Engineer: What is the target, and where is the site?

Analyst: It is the crossover junction endodeoxyribonuclease RusA from Marichromatium, or possibly one domain of it. The modelled site is a helical stretch with neighbouring loop residues.

Engineer: The target sequence is: MLLPYPPSANRMWRHVRGRVVPSADAERWQREAAWRAQAAGVRSTSSDVAVALVLHPRLTAKGRPSRQRLDLDNIIKPTLDALQGTAYDNDRQVVRIGAEVGEGLPGGGLTVRIEVR

The starting design, an 87-residue minibinder, is: SKIMLIKKTLRLVRKLARKLKKAGFKGYKKYGNILMYLLKDPEKLTEESLQYIINILEYGIKNAKKFDDEDMKILVEIVKNIVEKDN

Predicted structure:
């Protein structure tokens, strides 16, 4: 399934009384991720799952993939959090996580693939 | 069949509006009307697109008590994008 481009790293998290919680932008992005998962027919399972992420950079004005893109490690946790309660109840069910940079898209994006193992 | 998916889709829009009303969601009539307008030509949608719309309508019905206005804006936006892609 294709998700919108995730928020930037400096807009992903906020600190509240020593806790790190999602920002408002990140919460909205995670809500949209849950809705798009439902649209794609993702169903909660008690089985182990493999999750694969493909980050799509935004395109520049000349149509080239932007080199100013999110770091892959910064998008993993928010994405796995967004899938909890939708694809699985316990993040220990995730037995493989992969992330890579793919082709650029207008506006960028994040492709998420979930495989029941 | 596609006819069955169309009938189910339209039934679920009406059911979602009723569930939102029962949950006290003030915008239930507005969003129900928007969804019916977006789905005015359901024959133009593919079976895959109809199934995507059915999936999100069922999720909305199941969770209607938990939703705020932002959730409904997201739902409407997803349906709109699916419809525009097929039309």
């Amino acid at each position: 399934m294709l998700l919108p481009y995730p928020p930037s790293a400096n807009r992903m998290w906020r600190h509240v009384r020593g806790r790190v919680v999602p920002s408002a932008d990140a919460e909205r992005w995670q809500r949209e991720a849950a809705w798009r998962a439902q649209a794609a027919g993702v169903r909660s399972t008690s089985s182990d799952v493999a999750v694969a992420l493909v980050l799509h950079p935004r395109l520049t004005a000349k149509g080239r993939p932007s080199r100013q893109r999110l770091d892959l490690d910064n998008i993993i946790k928010p994405t796995l959090d967004a899938l909890q309660g939708t694809a699985y109840d316990n993040d220990r069910q995730v037995v493989r996580i992969g992330a890579e940079v793919g082709e650029g898209l207008p506006g960028g994006g994040l492709t998420v693939r979930i495989e029941v193992r | 069949s596609k006819i069955m998916l169309i009938k189910k889709t339209l039934r679920l829009v009406r059911k979602l509006a009723r569930k939102l009303k029962k949950a006290g969601f003030k915008g239930y009539k507005k969003y129900g009307n928007i969804l019916m307008y977006l789905l005015k030509d359901p024959e133009k949608l593919t079976e895959e697109s109809l199934q995507y719309i059915i999936n999100i309508l069922e999720y909305g019905i199941k969770n209607a008590k938990k939703f705020d206005d932002e959730d409904m804006k997201i739902l409407v936006e997803i349906v709109k994008n699916i419809v525009e892609k097929d039309n």

What are the comparisons based on?

Analyst: Every structure and outcome here comes from a computed prediction of the interface, and none is measured.

Engineer: Round one puts histidine in place of Asn55 and glycine in place of Tyr59, in the binder's third helix. Might this variant bind more poorly?

Analyst: The start has no reliable pose, so its contacts are unknown. Yes, poorer binding is expected, and the start remains the current lead. The variant cannot be placed reliably either. Glycine may destabilise the helix, but the two effects cannot be separated.

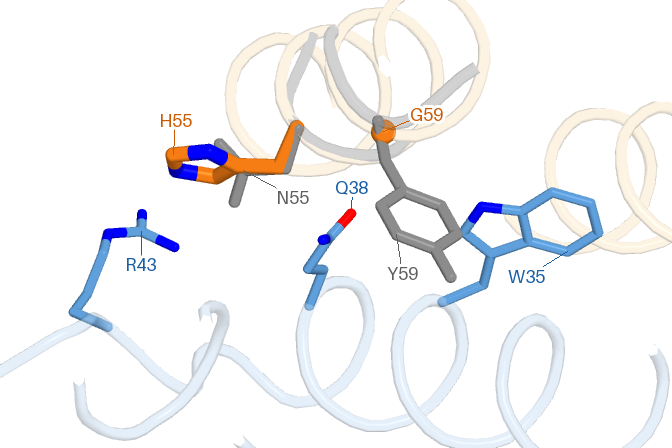
Histidine in place of Asn55 and glycine in place of Tyr59, with the old binder overlaid on the new pose, old side chains gray, new ones orange, and target Trp35, Gln38 and Arg43 blue. Throughout, dashed lines are the polar contacts of just the one model drawn; the text follows the consensus of the predictions, so the two can differ.

Engineer: True or false: with methionine in place of Gly60, also in the third helix, the binder falls behind the current lead.

Analyst: Gly60 likewise has no known contacts. True, it is predicted to bind less well. The pose stays uncertain, so contacts offer no explanation.

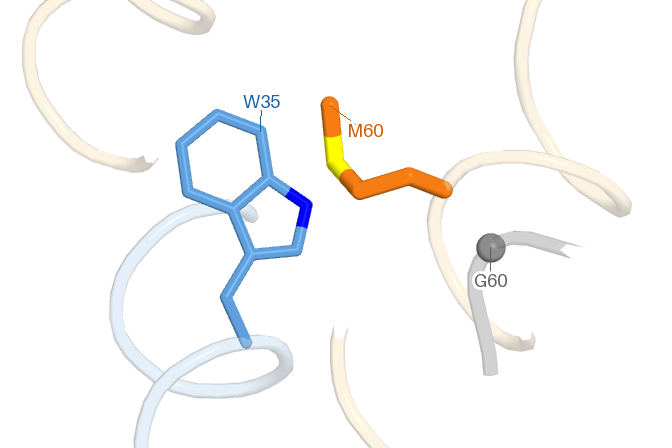
Methionine in place of binder Gly60, shown with target Trp35.

Engineer: Which direction does affinity move with glutamine in place of Glu70, in the binder's fourth helix?

Analyst: Glu70's partners in the start are unknown. Predicted affinity stays about put, so the glutamate remains. Gln70 rests against target Arg28 and Arg31 and hydrogen-bonds to Arg31, though these contacts bring no clear advantage.

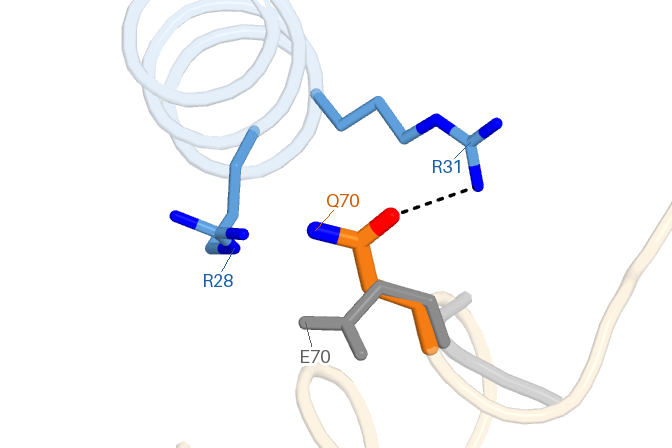
Glutamine in place of binder Glu70, shown with target Arg28 and Arg31.

Engineer: What verdict would you give lysine in place of Glu77, further along that helix?

Analyst: Glu77 also has no contacts to go on. The verdict is favourable: predicted binding goes up, and this becomes the current lead. Lys77 lies against target Glu32 and forms a salt bridge with it, although it also sits near the positive target Arg36. Reversing the charge plausibly turns repulsion from Glu32 into attraction.

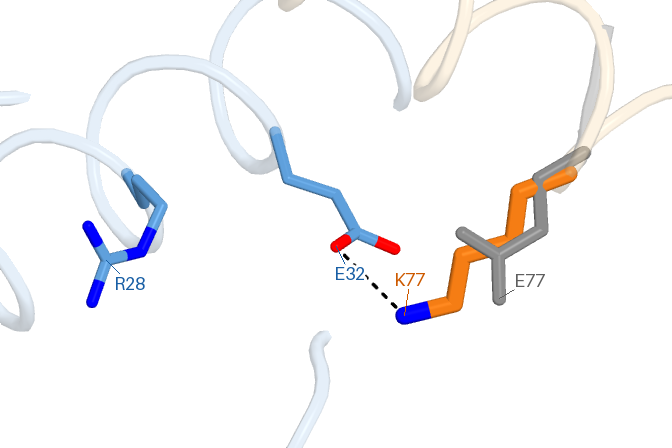
Lysine in place of binder Glu77, shown with target Arg28 and Glu32.

Engineer: In that lead, the binder's fourth-helix Asp71 forms a salt bridge with target Arg31, and both touches and hydrogen-bonds to target Trp35. Does tryptophan in place of Asp71 improve or spoil binding?

Analyst: It is predicted to spoil it badly, and the binder no longer settles into a reliable pose. Tryptophan lacks the carboxylate behind those polar bonds and is probably too bulky here.

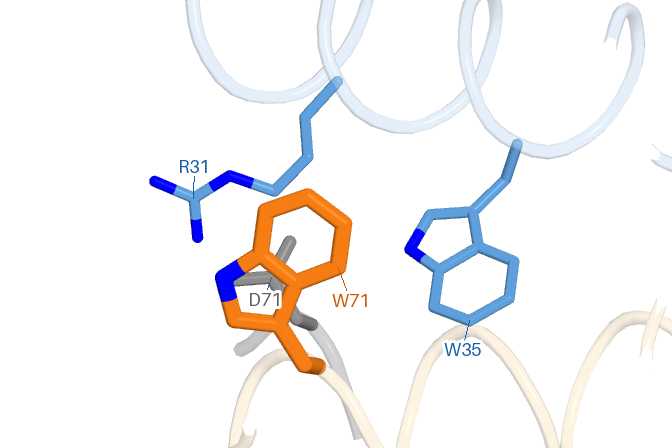
Tryptophan in place of binder Asp71, shown with target Arg31 and Trp35.

Engineer: Ile78, on the same binder helix, nestles against target Trp35 and Arg36. Might asparagine in place of Ile78 weaken binding?

Analyst: Yes, far poorer binding is expected than for the current lead, and the pose becomes uncertain. A short polar side chain probably cannot cover the tryptophan ring and the arginine's hydrocarbon stem as isoleucine does.

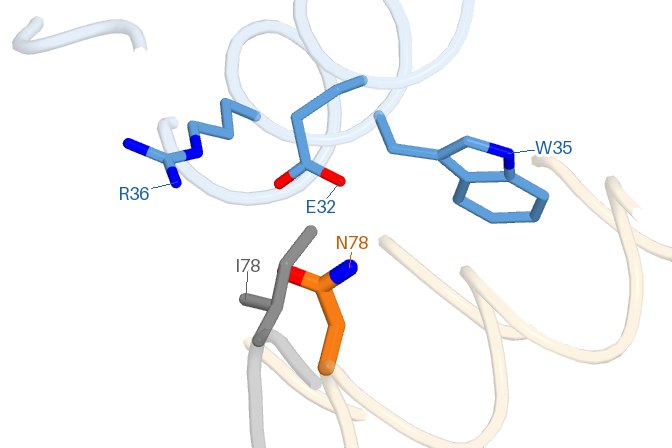
Asparagine in place of binder Ile78, shown with target Glu32, Trp35 and Arg36.

Engineer: The binder's fourth helix also meets target Trp35 through Leu75. True or false: with tryptophan in place of Leu75, it no longer matches the current lead.

Analyst: True, it is modelled to bind less well. Trp75 still touches target Trp35, but binder Lys77 loses its packing against target Glu32. The larger ring may nudge the helix out of position.

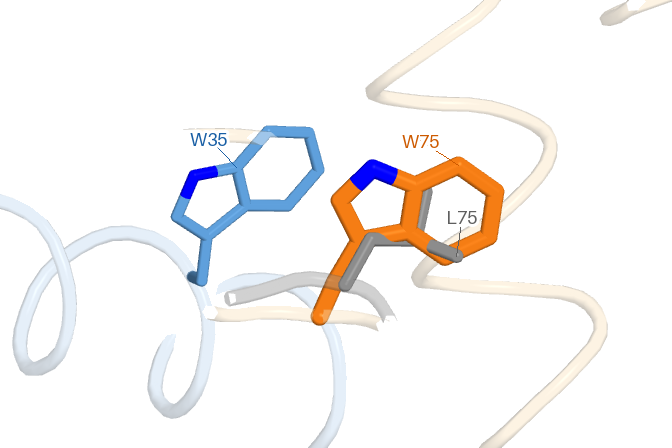
Tryptophan in place of binder Leu75, shown with target Trp35.

Engineer: Tyr52, in the binder's third helix, only grazes target Ala39 and Ala40. Which way does affinity move with methionine in place of Tyr52?

Analyst: Upward, in the prediction, so Met52 joins Lys77 in the current lead. Met52 settles onto target Ala39, and binder Ile56 gains contact with target Gln38. A slim, flexible side chain may fit this alanine patch better than a rigid ring.

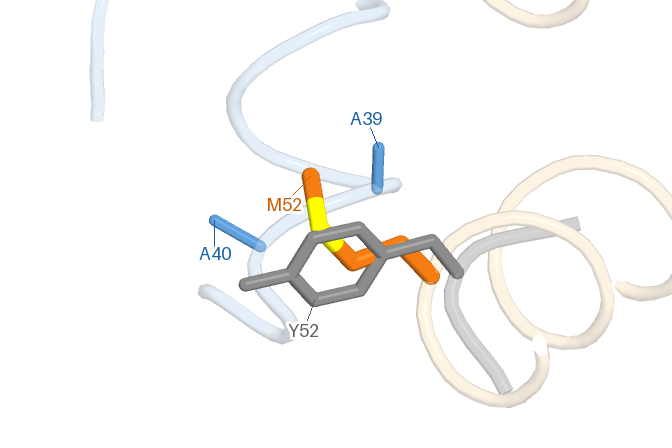
Methionine in place of binder Tyr52, shown with target Ala39 and Ala40.

Engineer: Round nine puts serine in place of Ile78, the binder residue lying against target Trp35 and Arg36. What is the verdict?

Analyst: Strongly unfavourable; predicted binding drops steeply, and no dependable pose remains. Like asparagine, serine is small and polar, which suggests that the position needs nonpolar bulk.

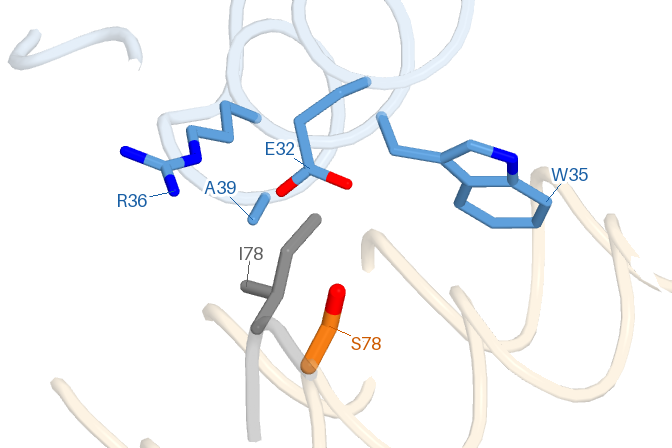
Serine in place of binder Ile78, shown with target Glu32, Trp35, Arg36 and Ala39.

Engineer: Asn81, in the binder's fourth helix, just brushes target Arg36. Does tryptophan in place of Asn81 tend to help or harm binding?

Analyst: It seems to do neither in the prediction, so the current lead stands. Trp81 only skims target Leu2 and Arg36, apparently finding little surface for its ring to cover.

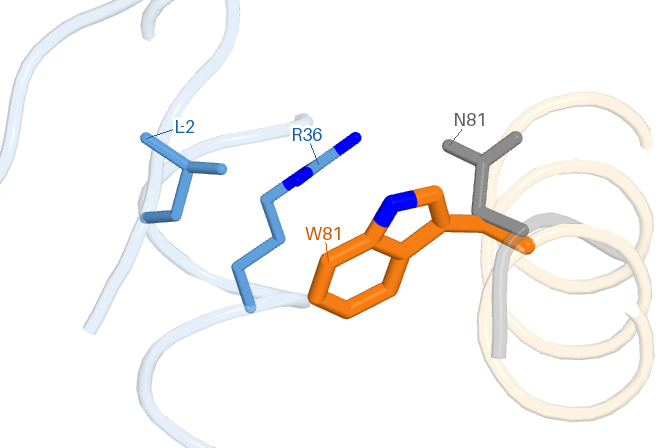
Tryptophan in place of binder Asn81, shown with target Leu2 and Arg36.

Engineer: Round eleven combines tyrosine in place of Asp68 with glutamate in place of Asn81. Asp68, in a binder loop, has a salt bridge to target Arg31, while Asn81 lightly touches target Arg36. Might this variant bind more poorly?

Analyst: No; it is expected to bind better, and both replacements enter the current lead. Tyr68 lies against target Arg31, trading the salt bridge for packing, while Glu81 gains a salt bridge with target Arg36. Aromatic rings and acids can both suit arginine, so either replacement, or both, could be responsible.

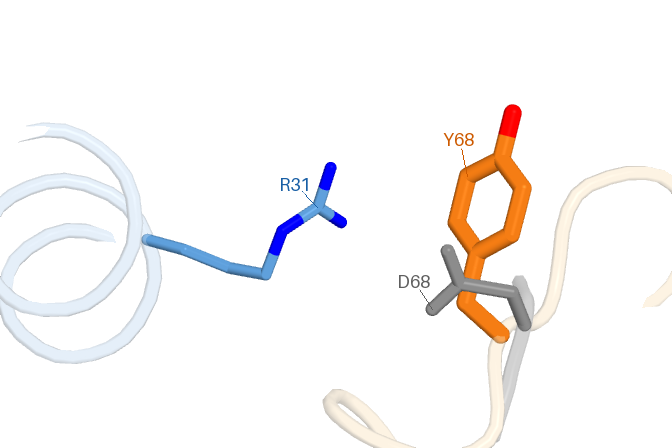
Tyrosine in place of binder Asp68, shown with target Arg31.

Engineer: Binder Asp71 now sits snugly against target Arg31 and Trp35, with its salt bridge and hydrogen bond intact. True or false: glutamate in place of Asp71 falls short of the current lead.

Analyst: True, predicted binding is weaker. Glu71 keeps the polar bonds but loses the packing, and binder Ile74 loses its contact with target Arg31. The charge is unchanged, so the extra length probably disturbs a close fit.

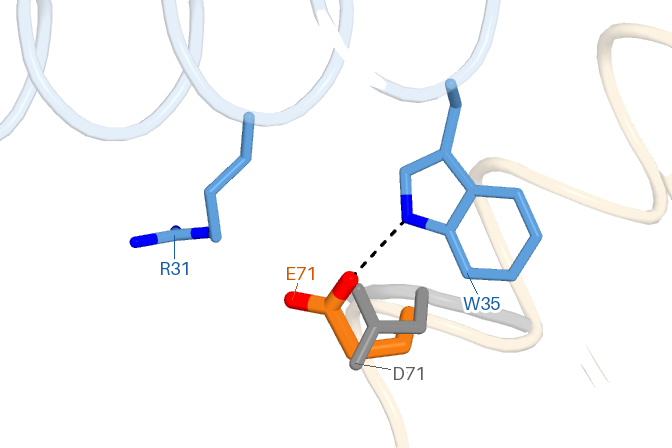
Glutamate in place of binder Asp71, shown with target Arg31 and Trp35.

Engineer: Binder Lys77 has its salt bridge to target Glu32 and remains near target Arg36. Where does affinity go with proline in place of Lys77?

Analyst: Downward, by prediction. Pro77 makes no consistent contact with the target. Losing the salt bridge probably outweighs any relief from repulsion, and proline may also distort the helix.

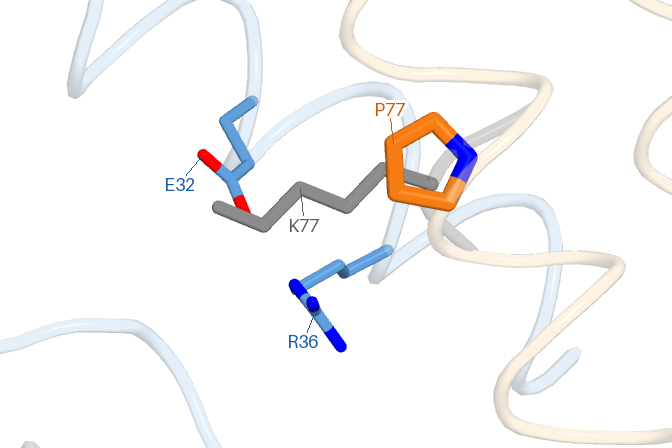
Proline in place of binder Lys77, shown with target Glu32 and Arg36.

Engineer: Binder Met52 rests on target Ala39. What verdict would you give glutamine in place of Met52?

Analyst: Neutral; computed binding is about flat, and methionine stays. Gln52 rests on the same alanine. The two side chains have similar reach and flexibility, so shape may matter more here than polarity.

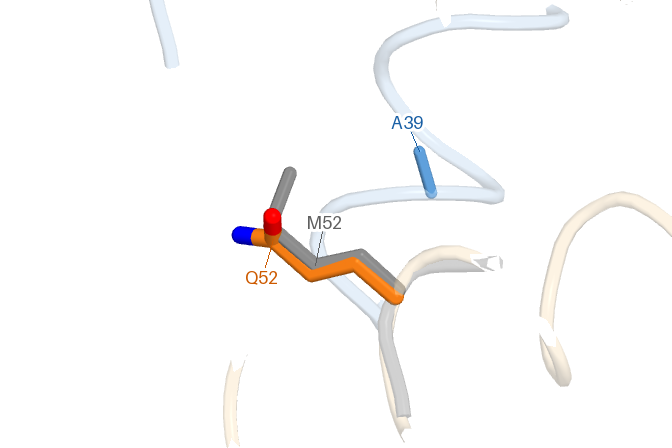
Glutamine in place of binder Met52, shown with target Ala39.

Engineer: Round fifteen puts tyrosine in place of Asp71, the binder's close polar partner for target Arg31 and Trp35. Does that improve or spoil binding?

Analyst: It is expected to spoil it severely. Tyr71 still lies against those residues, but the salt bridge and hydrogen bond are gone. Taken with the tryptophan and glutamate variants, this suggests that the position needs both a carboxylate and a short side chain.

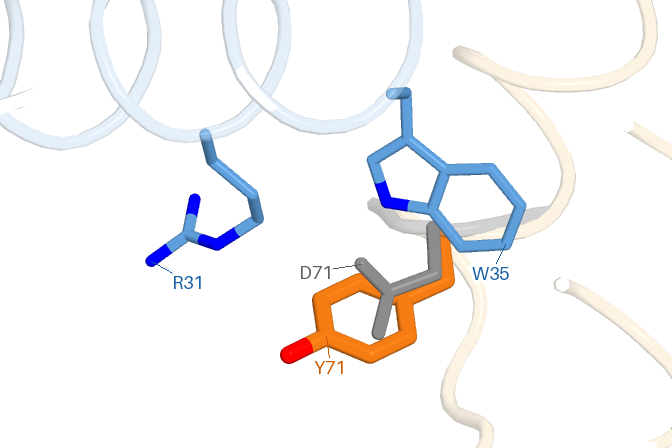
Tyrosine in place of binder Asp71, shown with target Arg31 and Trp35.

Engineer: Binder Ile78 still covers target Trp35 and Arg36. Might glutamine in place of Ile78 give poorer binding?

Analyst: Yes, much poorer binding is predicted. Gln78 reaches the same residues, but binder Met52 loses its packing against target Ala39. Reach alone seems insufficient, probably because a polar amide is costly to bury where isoleucine offers only hydrocarbon.

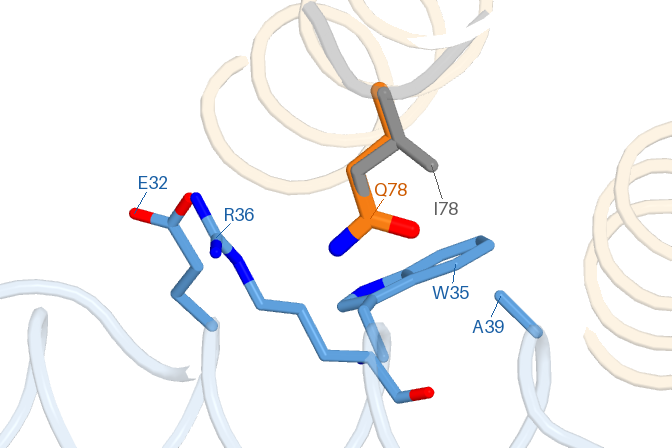
Glutamine in place of binder Ile78, shown with target Glu32, Trp35, Arg36 and Ala39.

Engineer: Ile56, in the binder's third helix, presses against target Trp35, Gln38 and Ala39. True or false: with alanine in place of Ile56, the binder no longer matches the current lead.

Analyst: False; it is predicted to bind better, and it becomes the current lead. Ala56 only grazes target Trp35 and Ala39. Reduced contact does not itself explain the gain, though a smaller side chain might let its neighbours settle more comfortably.

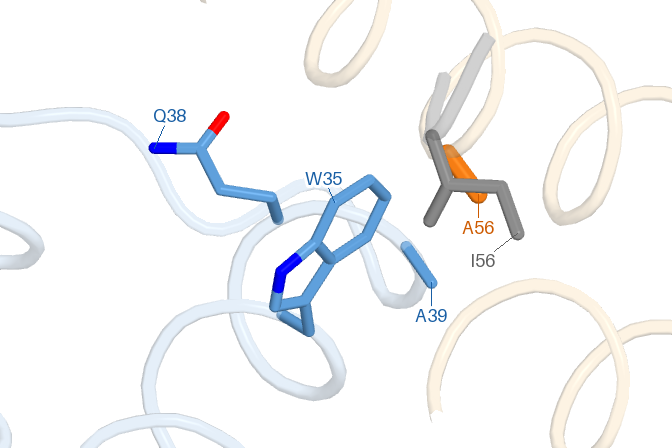
Alanine in place of binder Ile56, shown with target Trp35, Gln38 and Ala39.

Engineer: Which design ranks highest overall?

Analyst: That one, which differs from the start by carrying Met52, Ala56, Tyr68, Lys77 and Glu81. It is predicted to bind far better than the start, with a confidently modelled interface.

Its sequence is: SKIMLIKKTLRLVRKLARKLKKAGFKGYKKYGNILMYLLKDPEKLTEESLQMIINALEYGIKNAKKFYDEDMKILVKIVKEIVEKDN

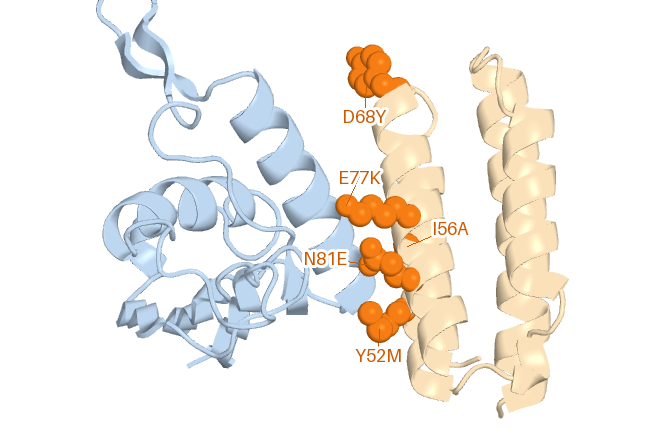
The whole final complex, with the target pale blue, the binder pale orange and the side chains that differ from the start as orange spheres.

Engineer: What does this target want from a binder?

Analyst: The predictions favour a nonpolar cradle around target Trp35, formed by binder Tyr59, Phe67, Ile74, Leu75 and Ile78. Beside it they favour a short acid, binder Asp71, linking target Arg31 and Trp35. Of the binder positions tested, 71 and 78 are the most sensitive.

Around that core, they favour complementary charges: binder Lys77 for target Glu32, and binder Glu81 for target Arg36, although Glu81 is only assessed together with binder Tyr68, which lies on target Arg31. Binder Glu70 touches target Arg28, and binder Asn55 hydrogen-bonds to the backbone of target Ala39. Near that alanine, the preference is for a slender, flexible side chain at binder position 52 and a small one at 56.

On the binder, the predictions argue against polar residues at 78, longer or aromatic ones at 71, tryptophan at 75 and proline at 77.